The target is translation initiation factor 1A from Thermoprotei.

Target sequence: MSKKEEGSRNEFPRPDESSVVCVVEKILGGDHFIAKCSDGKKRLTRIPGRLRRKMWIKERDVVLVAPWDMQSDTKADLLYKYSNNEVRKLVQEKLIPPELLEGA

Starting antibody Fv, with VH and VL each numbered sequentially: VH: QVQLVQSGAEVKKPGASVKVSCKAFGYTFTFNNIHWVRQAPGQGLEWVGWISPHSGKTKYAQKFQGRVTMTRDTSISTAYMELSRLRSDDTAVYYCARRGFGRRKTAFAVWGQGTMVTVSS VL: DIQMTQSPSSVSASVGDRVTIACRASQDISNYLNWYQQRPGKAPQLLIYAATNLQSGVPSRFSGSGSGTDFTLTINSLQPEDFATYYCQQSYSSTSTFGGGTKLEIK

Structure prediction before any mutation:
């Protein structure tokens, strides 16, 4: 019963002042993808080098991204890829707009 | 257990700088911004700013622009706040804080114990 | 900046009393309003988040209400351990602000 273990060290990140939840819309290659984000913006998203060998990103994955300082409406870095269980919790917590998950 | 542990009290002269540390335990440091809040003796809480441990991006309250610098070292899960050109009215307890998870996502659910900074001539 | 106006600045009450504390935002902040309790010499502790939700471990005598610009913290049946200062805080914008605080003194 994982909810009884409040404060678990396996906690996953939520969006904050410098991050936004998105869905992978299109894989572009070259460690880039287009993300459709909860703030209504689409961003060319880079997979930073430290994550490239650790993650497989596919269409419809739910991810956390950090918009860049420059071109923050159109560019971001990947921070985290959510598991199916984590997406369910994000839905429970109302951190994902329903329209973002359409077709999911 | 999720915990923020701060460096010890500092005594400084006007014109000096102080650097306060905040070490994170029990969660992945890069997953949440670290906020800094101060409280002068007998006064209310005053938000200073935040830093993203992932990117190093910062946002500061207008009052502190030009005098505060927030940094972090992800290898030791530690955030820093440096305040320069200290004045006597910078005497305060300085807290680091982090947002909670889930429904608590916007509230500061975790606080450091505070660091007293005293600025006196 | 979103200004948070908190009233009263202090209140004296007896054990068993009902106390209300008001917080007003200078603009609509939806439900992004949080309440903290701070005991003397201690760090603030989260009491209520998103205007109405009690943080884990907070006694049910505490409640929050309001949305938009006007918010209230209520303590029913005041206990001796409730002697503290209470702060509201908006978390609507990326530049957070606190109310001025309400010191609750037990007669």
């Amino acid at each position: 019963m994982s909810k009884k273990e409040e404060g678990s060290r396996n906690e996953f990140p939520r969006p904050d002042e410098s991050s936004v939840v998105c869905v992978v819309e299109k894989i572009l290659g070259g460690d880039h993808f287009i993300a459709k984000c909860s703030d209504g913006k689409k961003r060319l998203t880079r997979i930073p080098g430290r994550l490239r060998r650790k993650m497989w990103i596919k269409e419809r994955d739910v991810v956390l991204v950090a918009p860049w300082d420059m071109q923050s409406d159109t560019k971001a870095d990947l921070l985290y890829k959510y598991s199916n269980n984590e997406v369910r919790k994000l839905v429970q917590e109302k951190l994902i707009p329903p329209e973002l998950l359409e077709g999911a | 257990q999720v915990q923020l542990v701060q460096s010890g009290a500092e005594v400084k002269k006007p014109g000096a700088s102080v650097k306060v540390s905040c070490k994170a335990f029990g969660y992945t440091f890069t997953f949440n911004n670290i906020h800094w809040v101060r409280q002068a003796p007998g006064q209310g809480l005053e938000w200073v700013g935040w830093i993203s441990p992932h990117s190093g991006k910062t946002k500061y309250a207008q009052k502190f622009q030009g005098r505060v610098t927030m940094t972090r070292d992800t290898s030791i899960s530690t955030a820093y706040m440096e305040l320069s050109r200290l004045r006597s009215d910078d005497t305060a307890v300085y807290y680091c804080a982090r947002r909670g998870f889930g429904r608590r996502k916007t509230a500061f659910a975790v606080w450091g114990q505070g660091t007293m900074v005293t600025v006196s001539s | 900046d979103i200004q948070m106006t908190q009233s009263p600045s202090s209140v004296s009450a007896s054990v068993g009393d009902r106390v209300t504390i008001a917080c007003r935002a200078s603009q609509d902040i939806s439900n992004y309003l949080n309440w903290y309790q701070q005991r003397p010499g201690k760090a603030p502790q989260l009491l209520i988040y998103a205007a109405t939700n009690l943080q884990s471990g907070v006694p049910s005598r505490f409640s929050g209400s309001g949305s938009g610009t006007d918010f209230t913290l209520t303590i029913n049946s005041l206990q001796p351990e409730d002697f503290a200062t209470y702060y509201c805080q908006q978390s609507y914008s990326s530049t957070s602000t606190f109310g001025g605080g309400t010191k609750l003194e037990i007669k």

All structures and changes in binding described here are predicted, not measured.

The VH G102T mutant is predicted to bind about as tightly as the starting design, which remains the current lead. In CDR-H3, the glycine grazes target R14 and E93, and the threonine grazes only E93. VH K105 also stops packing against target L95, apparently at little cost.

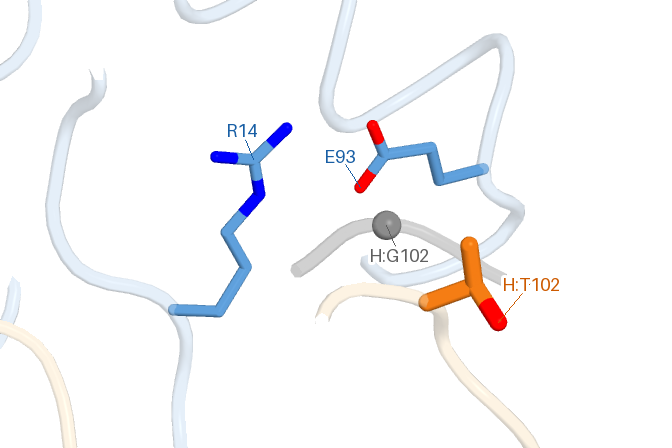
VH G102T near target R14 and E93, with the old side chain in gray, the new one in orange and target residues in blue. Only one of the repeated predictions is pictured each time, with dashes for its possible hydrogen bonds; the text goes by what most predictions agree on, which may be fewer bonds.

VH F31V/N32Y is expected to lower affinity. In CDR-H1, VH F31 packs against target F12, P13 and Y80, while VH N32 only brushes target D16. The mutant cannot be placed reliably, so its contacts are unknown. Valine may be too short to cover that hydrophobic cluster of rings, but this pair does not separate the two mutations.

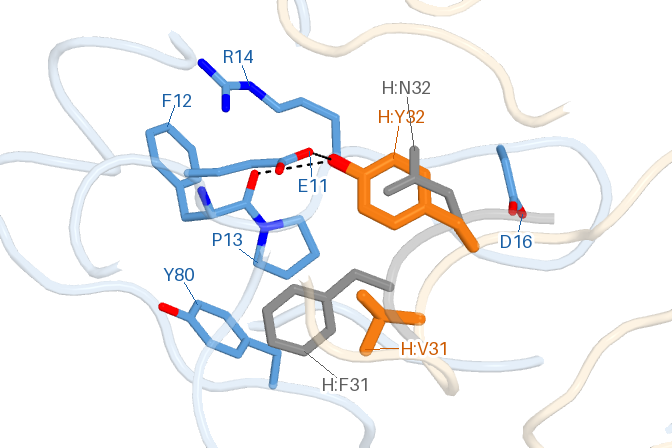
VH F31V/N32Y with target F12, P13, D16 and Y80.

The binder is altered by VH F101R, and its predicted grip loosens. The CDR-H3 phenylalanine lies against target E11 and R14, and there is no trustworthy model of the arginine. A positive charge could attract the first of these or repel the second, so the contacts do not settle the cause.

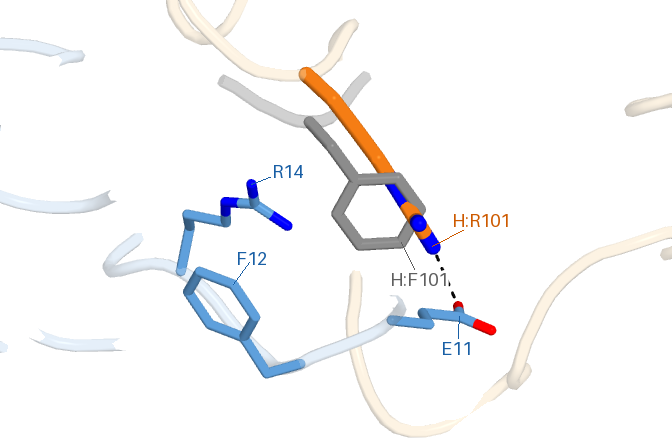
VH F101R with target E11, F12 and R14.

With VH N33K/VL S56K, predicted binding weakens sharply. VH N33 in CDR-H1 makes a backbone hydrogen bond with target D16 and also hydrogen-bonds to target E17 and S18, whereas VL S56 in CDR-L2 has no lasting contact. The mutant's pose is uncertain, and neither mutation is tested alone. One plausible reading is that lysine, despite a charge suited to this acidic loop, is too long to reproduce asparagine's bonds.

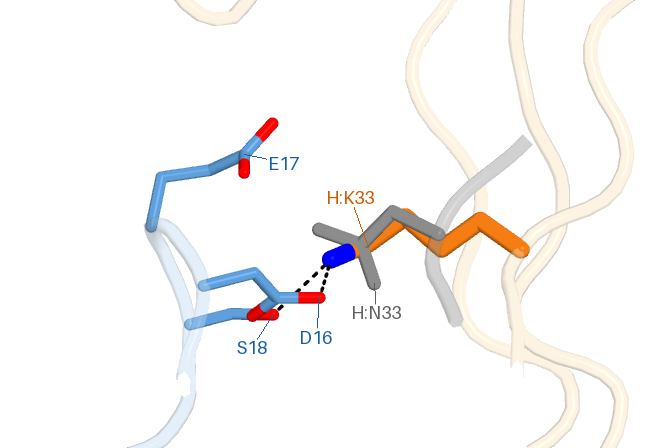
VH N33K with target D16, E17 and S18.

The VH F31L/N33H mutant is predicted to bind far less tightly than the current lead, and it yields no dependable pose. Leucine remains hydrophobic but lacks the flat face that phenylalanine offers target F12, P13 and Y80. Histidine can hydrogen-bond, but its ring may fit poorly beside target D16, E17 and S18. Either change, or both, could be responsible.

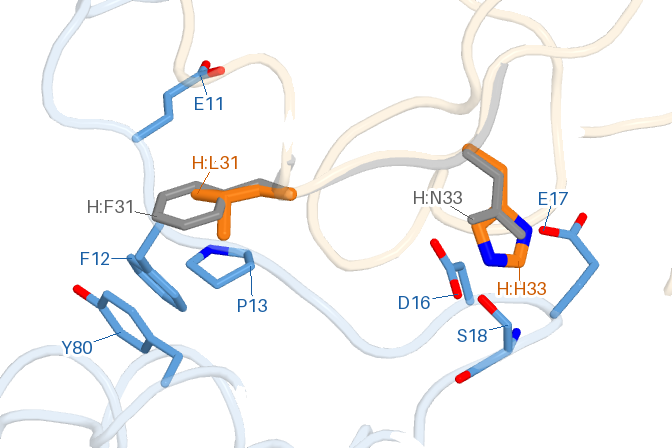
VH F31L/N33H laid onto the earlier design's pose, with target F12, P13, D16, E17, S18 and Y80.

VH N33Y is expected to lower affinity greatly. Here the loss belongs to VH position 33 alone. The new contacts are unresolved, but a bulky ring probably cannot fit where the small amide bonds to target D16, E17 and S18. Lysine and histidine are also larger than asparagine, which fits that reading.

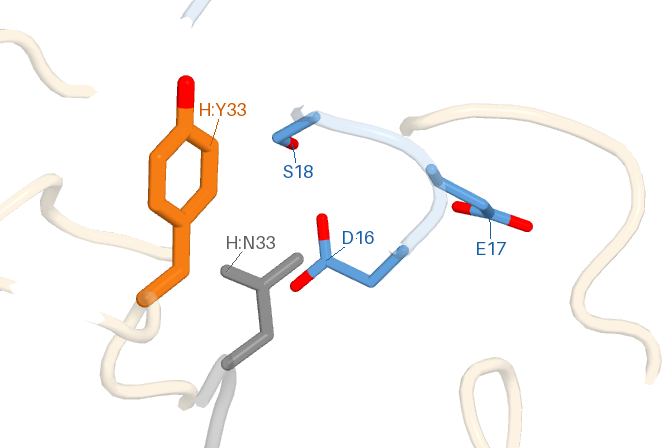
VH N33Y with target D16, E17 and S18.

The binder takes VH G26W, and its modelled grip stays much as it was. This CDR-H1 glycine skims target S8 and R9, and tryptophan skims target G7 instead. A large hydrophobic side chain generally helps when it is buried, and this peripheral site seems to offer little burial.

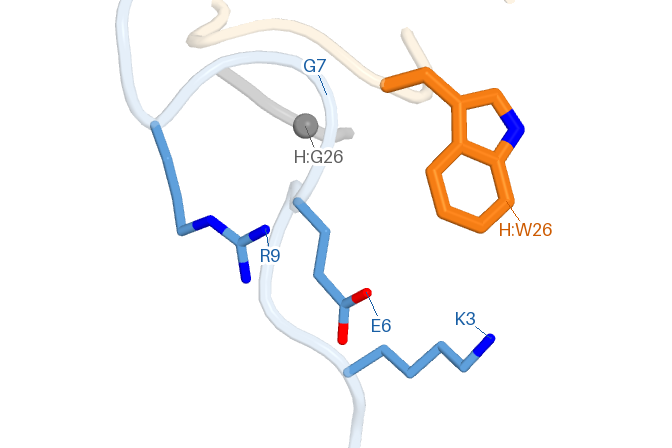
VH G26W with target K3, E6, G7 and R9.

With VH N32E, computed binding weakens. The asparagine makes only glancing contact with target D16, and the glutamate cannot be positioned with confidence. Repulsion is a reasonable guess, since the mutation adds negative charge near an acidic stretch of the target.

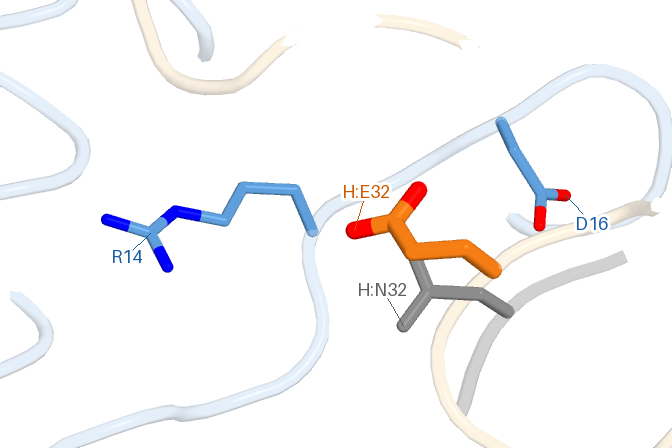
VH N32E with target R14 and D16.

The VH F101V mutant is predicted to bind about as tightly as the current lead. The pose shifts, and packing against target E11 and R14 gives way to packing against target E6, R9 and N10, with a backbone hydrogen bond to E6. VH V2 gains packing and a backbone-to-backbone bond with target K3, and VH N32 bonds to target N10, while VH H54 loses its hydrogen bond to target R50. The gains and losses appear to cancel, and the starting design is kept.

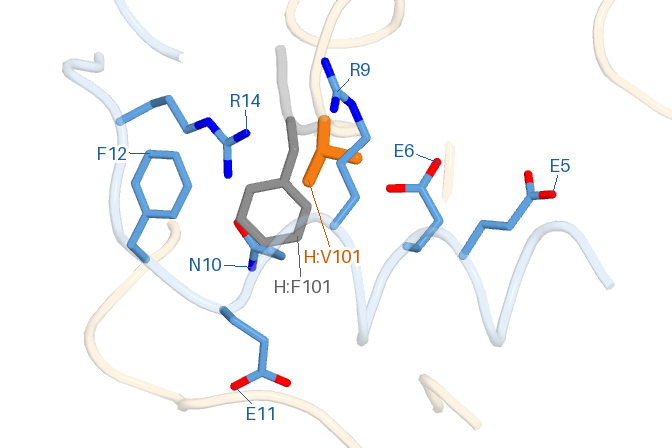
VH F101V with target E6, R9, N10, E11 and R14.

VH R103S is expected to raise affinity, and this mutant becomes the current lead. Neither arginine nor serine holds a steady contact with the target from this CDR-H3 position, so direct contacts do not explain the gain. The pose does shift, and removing a long, charged side chain may let the loop settle differently.

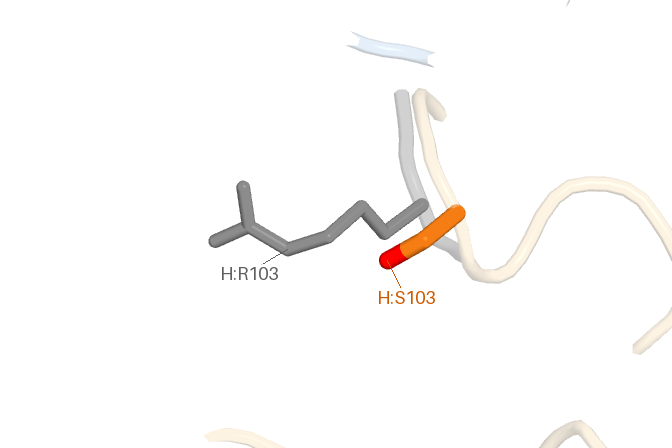
VH R103S, with no target residue close enough to be drawn.

The binder is altered by VH H54M/F101K, and its predicted grip tightens. In CDR-H2, VH H54 rests against target L79, while methionine reaches both L79 and target P13, a nonpolar surface that should suit its flexible side chain. VH F101, which in the current lead packs against target E6 and R14, becomes a lysine with no stable partner.

The pose moves again. VH T28 gains hydrogen bonding to target E11, VH K57 packs against target S18, and VH N33 loses its bond to that serine. The benefit cannot be assigned to either mutation alone, and both are carried forward.

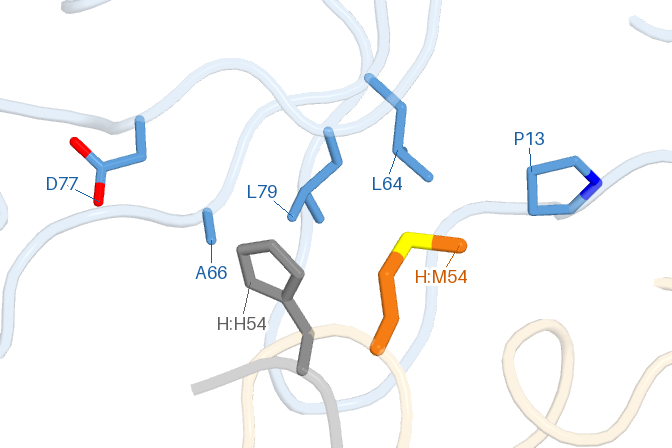
VH H54M with target P13, L64, A66, D77 and L79.

With VH N32Y, predicted binding improves, and the mutation joins the current lead. The asparagine has no persistent contact in this background, whereas tyrosine packs against target E11 and hydrogen-bonds to it. VL S94 also picks up packing against target E17. Tyrosine plausibly works by offering reach and a hydrogen-bond donor without glutamate's negative charge. This casts suspicion on the valine in VH F31V/N32Y, although the rest of the binder has changed since then.

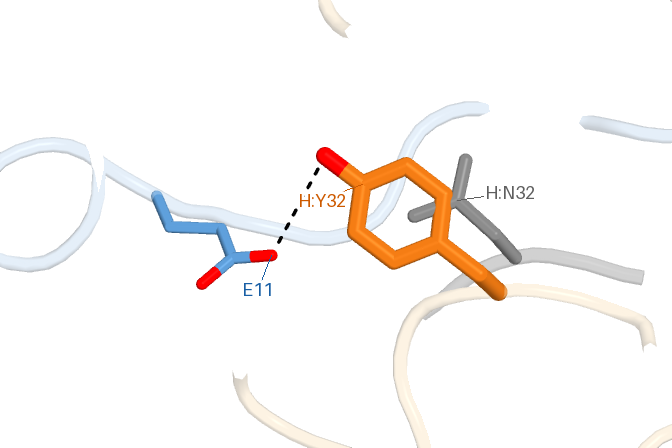
VH N32Y with target E11.

The VH F31K mutant is predicted to bind far less tightly than the current lead. The phenylalanine now sits against target E11, F12, P13 and Y80, and no reliable pose emerges with lysine. Even with a glutamate nearby, the patch is largely nonpolar, so replacing the ring with a charge is probably costly. Every mutant that removes this ring has fared worse.

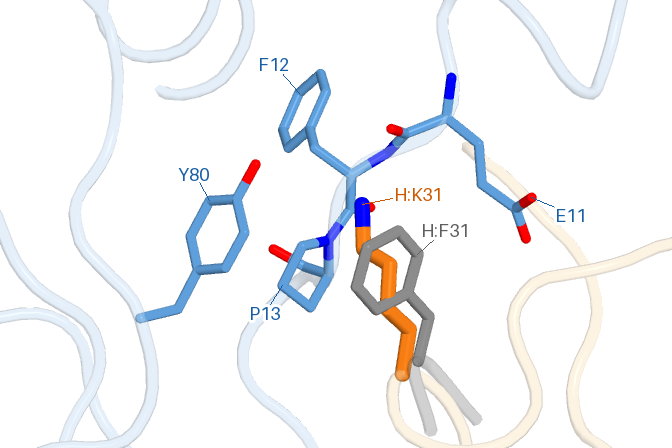
VH F31K laid onto the earlier design's pose, with target E11, F12, P13 and Y80.

VH R99Y is expected to lower affinity. This CDR-H3 arginine forms a salt bridge with target E17 in the starting design, but only brushes target R14 in the current lead. Tyrosine packs against target E17 and hydrogen-bonds to it, so the contacts alone would suggest a gain. Losing a positive charge near the acidic loop may outweigh them.

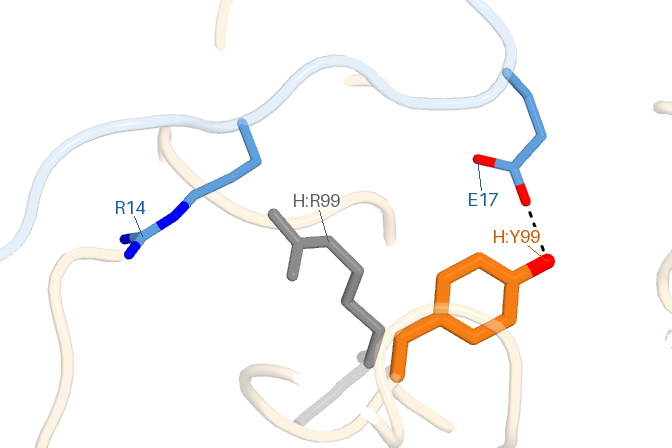
VH R99Y with target R14 and E17.

The binder takes VH N33D/S55R, and its modelled grip loosens greatly. VH N33 hydrogen-bonds to target E17, and VH S55 in CDR-H2 lightly touches target A66 and L79. The mutant's placement is unclear. Aspartate keeps asparagine's size but trades its donor group for a charge that could repel target E17, while arginine could crowd the nonpolar surface beside the serine. The two effects cannot be separated.

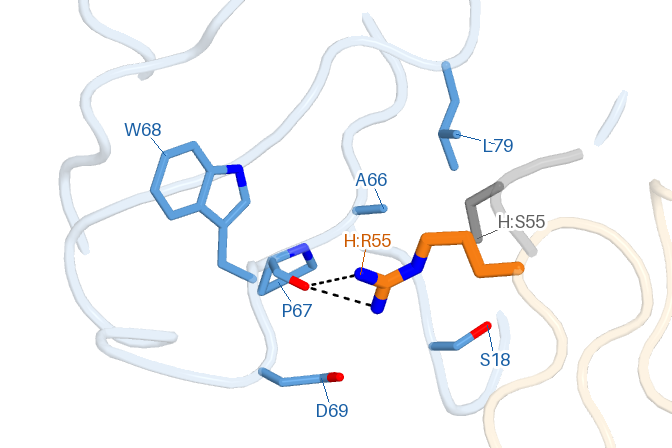
VH S55R with target A66, P67, W68, D69 and L79.

With VH K101G/G102D, predicted binding holds roughly steady, and the current lead is kept. Neither lysine nor glycine engages the target consistently at VH position 101, and aspartate gives up the faint contact of VH G102 with target R14 and E93. The pose shifts, and VL S94 no longer packs against target E17. This stretch of CDR-H3 seems to contribute little directly.

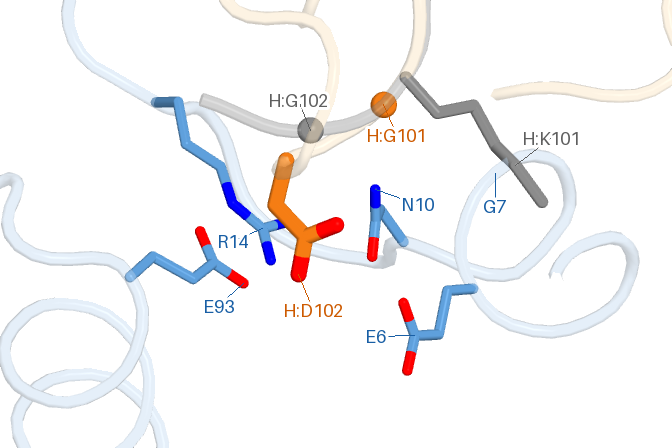
VH K101G/G102D with target E6, G7, N10, R14 and E93.

The best design overall carries VH N32Y/H54M/F101K/R103S. It is predicted to bind far better than the starting design, and its interface is modelled with moderate confidence.

Its sequence: VH: QVQLVQSGAEVKKPGASVKVSCKAFGYTFTFYNIHWVRQAPGQGLEWVGWISPMSGKTKYAQKFQGRVTMTRDTSISTAYMELSRLRSDDTAVYYCARRGKGSRKTAFAVWGQGTMVTVSS VL: DIQMTQSPSSVSASVGDRVTIACRASQDISNYLNWYQQRPGKAPQLLIYAATNLQSGVPSRFSGSGSGTDFTLTINSLQPEDFATYYCQQSYSSTSTFGGGTKLEIK

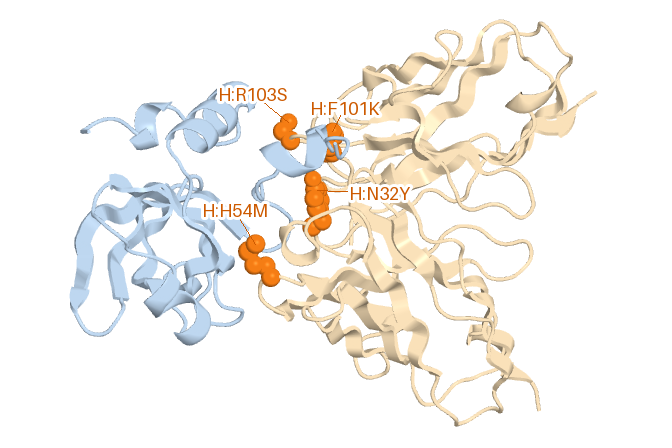
The whole final complex, with the target in pale blue, the binder in pale orange and the side chains of VH N32Y/H54M/F101K/R103S as orange spheres.

The predictions favor a binder that holds this target mainly through CDR-H1 and CDR-H2. The target's nonpolar surface calls for the aromatic ring of VH F31 against target F12, P13 and Y80. Beside it, the flexible, hydrophobic VH M54 covers target P13 and L79, though its benefit is seen only together with VH F101K.

The target's acidic residues favor well-placed hydrogen-bond donors. VH T28 and Y32 engage target E11, while VH N33 and H35 bond to target E17, with VH W50 and VL S94 packed against it. The positive VH K57 forms a salt bridge with target D69 and bonds to the backbone of target P67. Of these binder positions, only VH 32 and 33 are tested by mutation, and they favor tyrosine and asparagine respectively.

In CDR-H3, the predictions prefer arginine to tyrosine at VH 99 and serine to arginine at VH 103, while VH 101 and 102 tolerate several side chains. They argue against removing the ring at VH 31, placing glutamate at VH 32 or arginine at VH 101, and especially against replacing the small, neutral amide at VH 33, since every mutant that does so suffers a large predicted loss.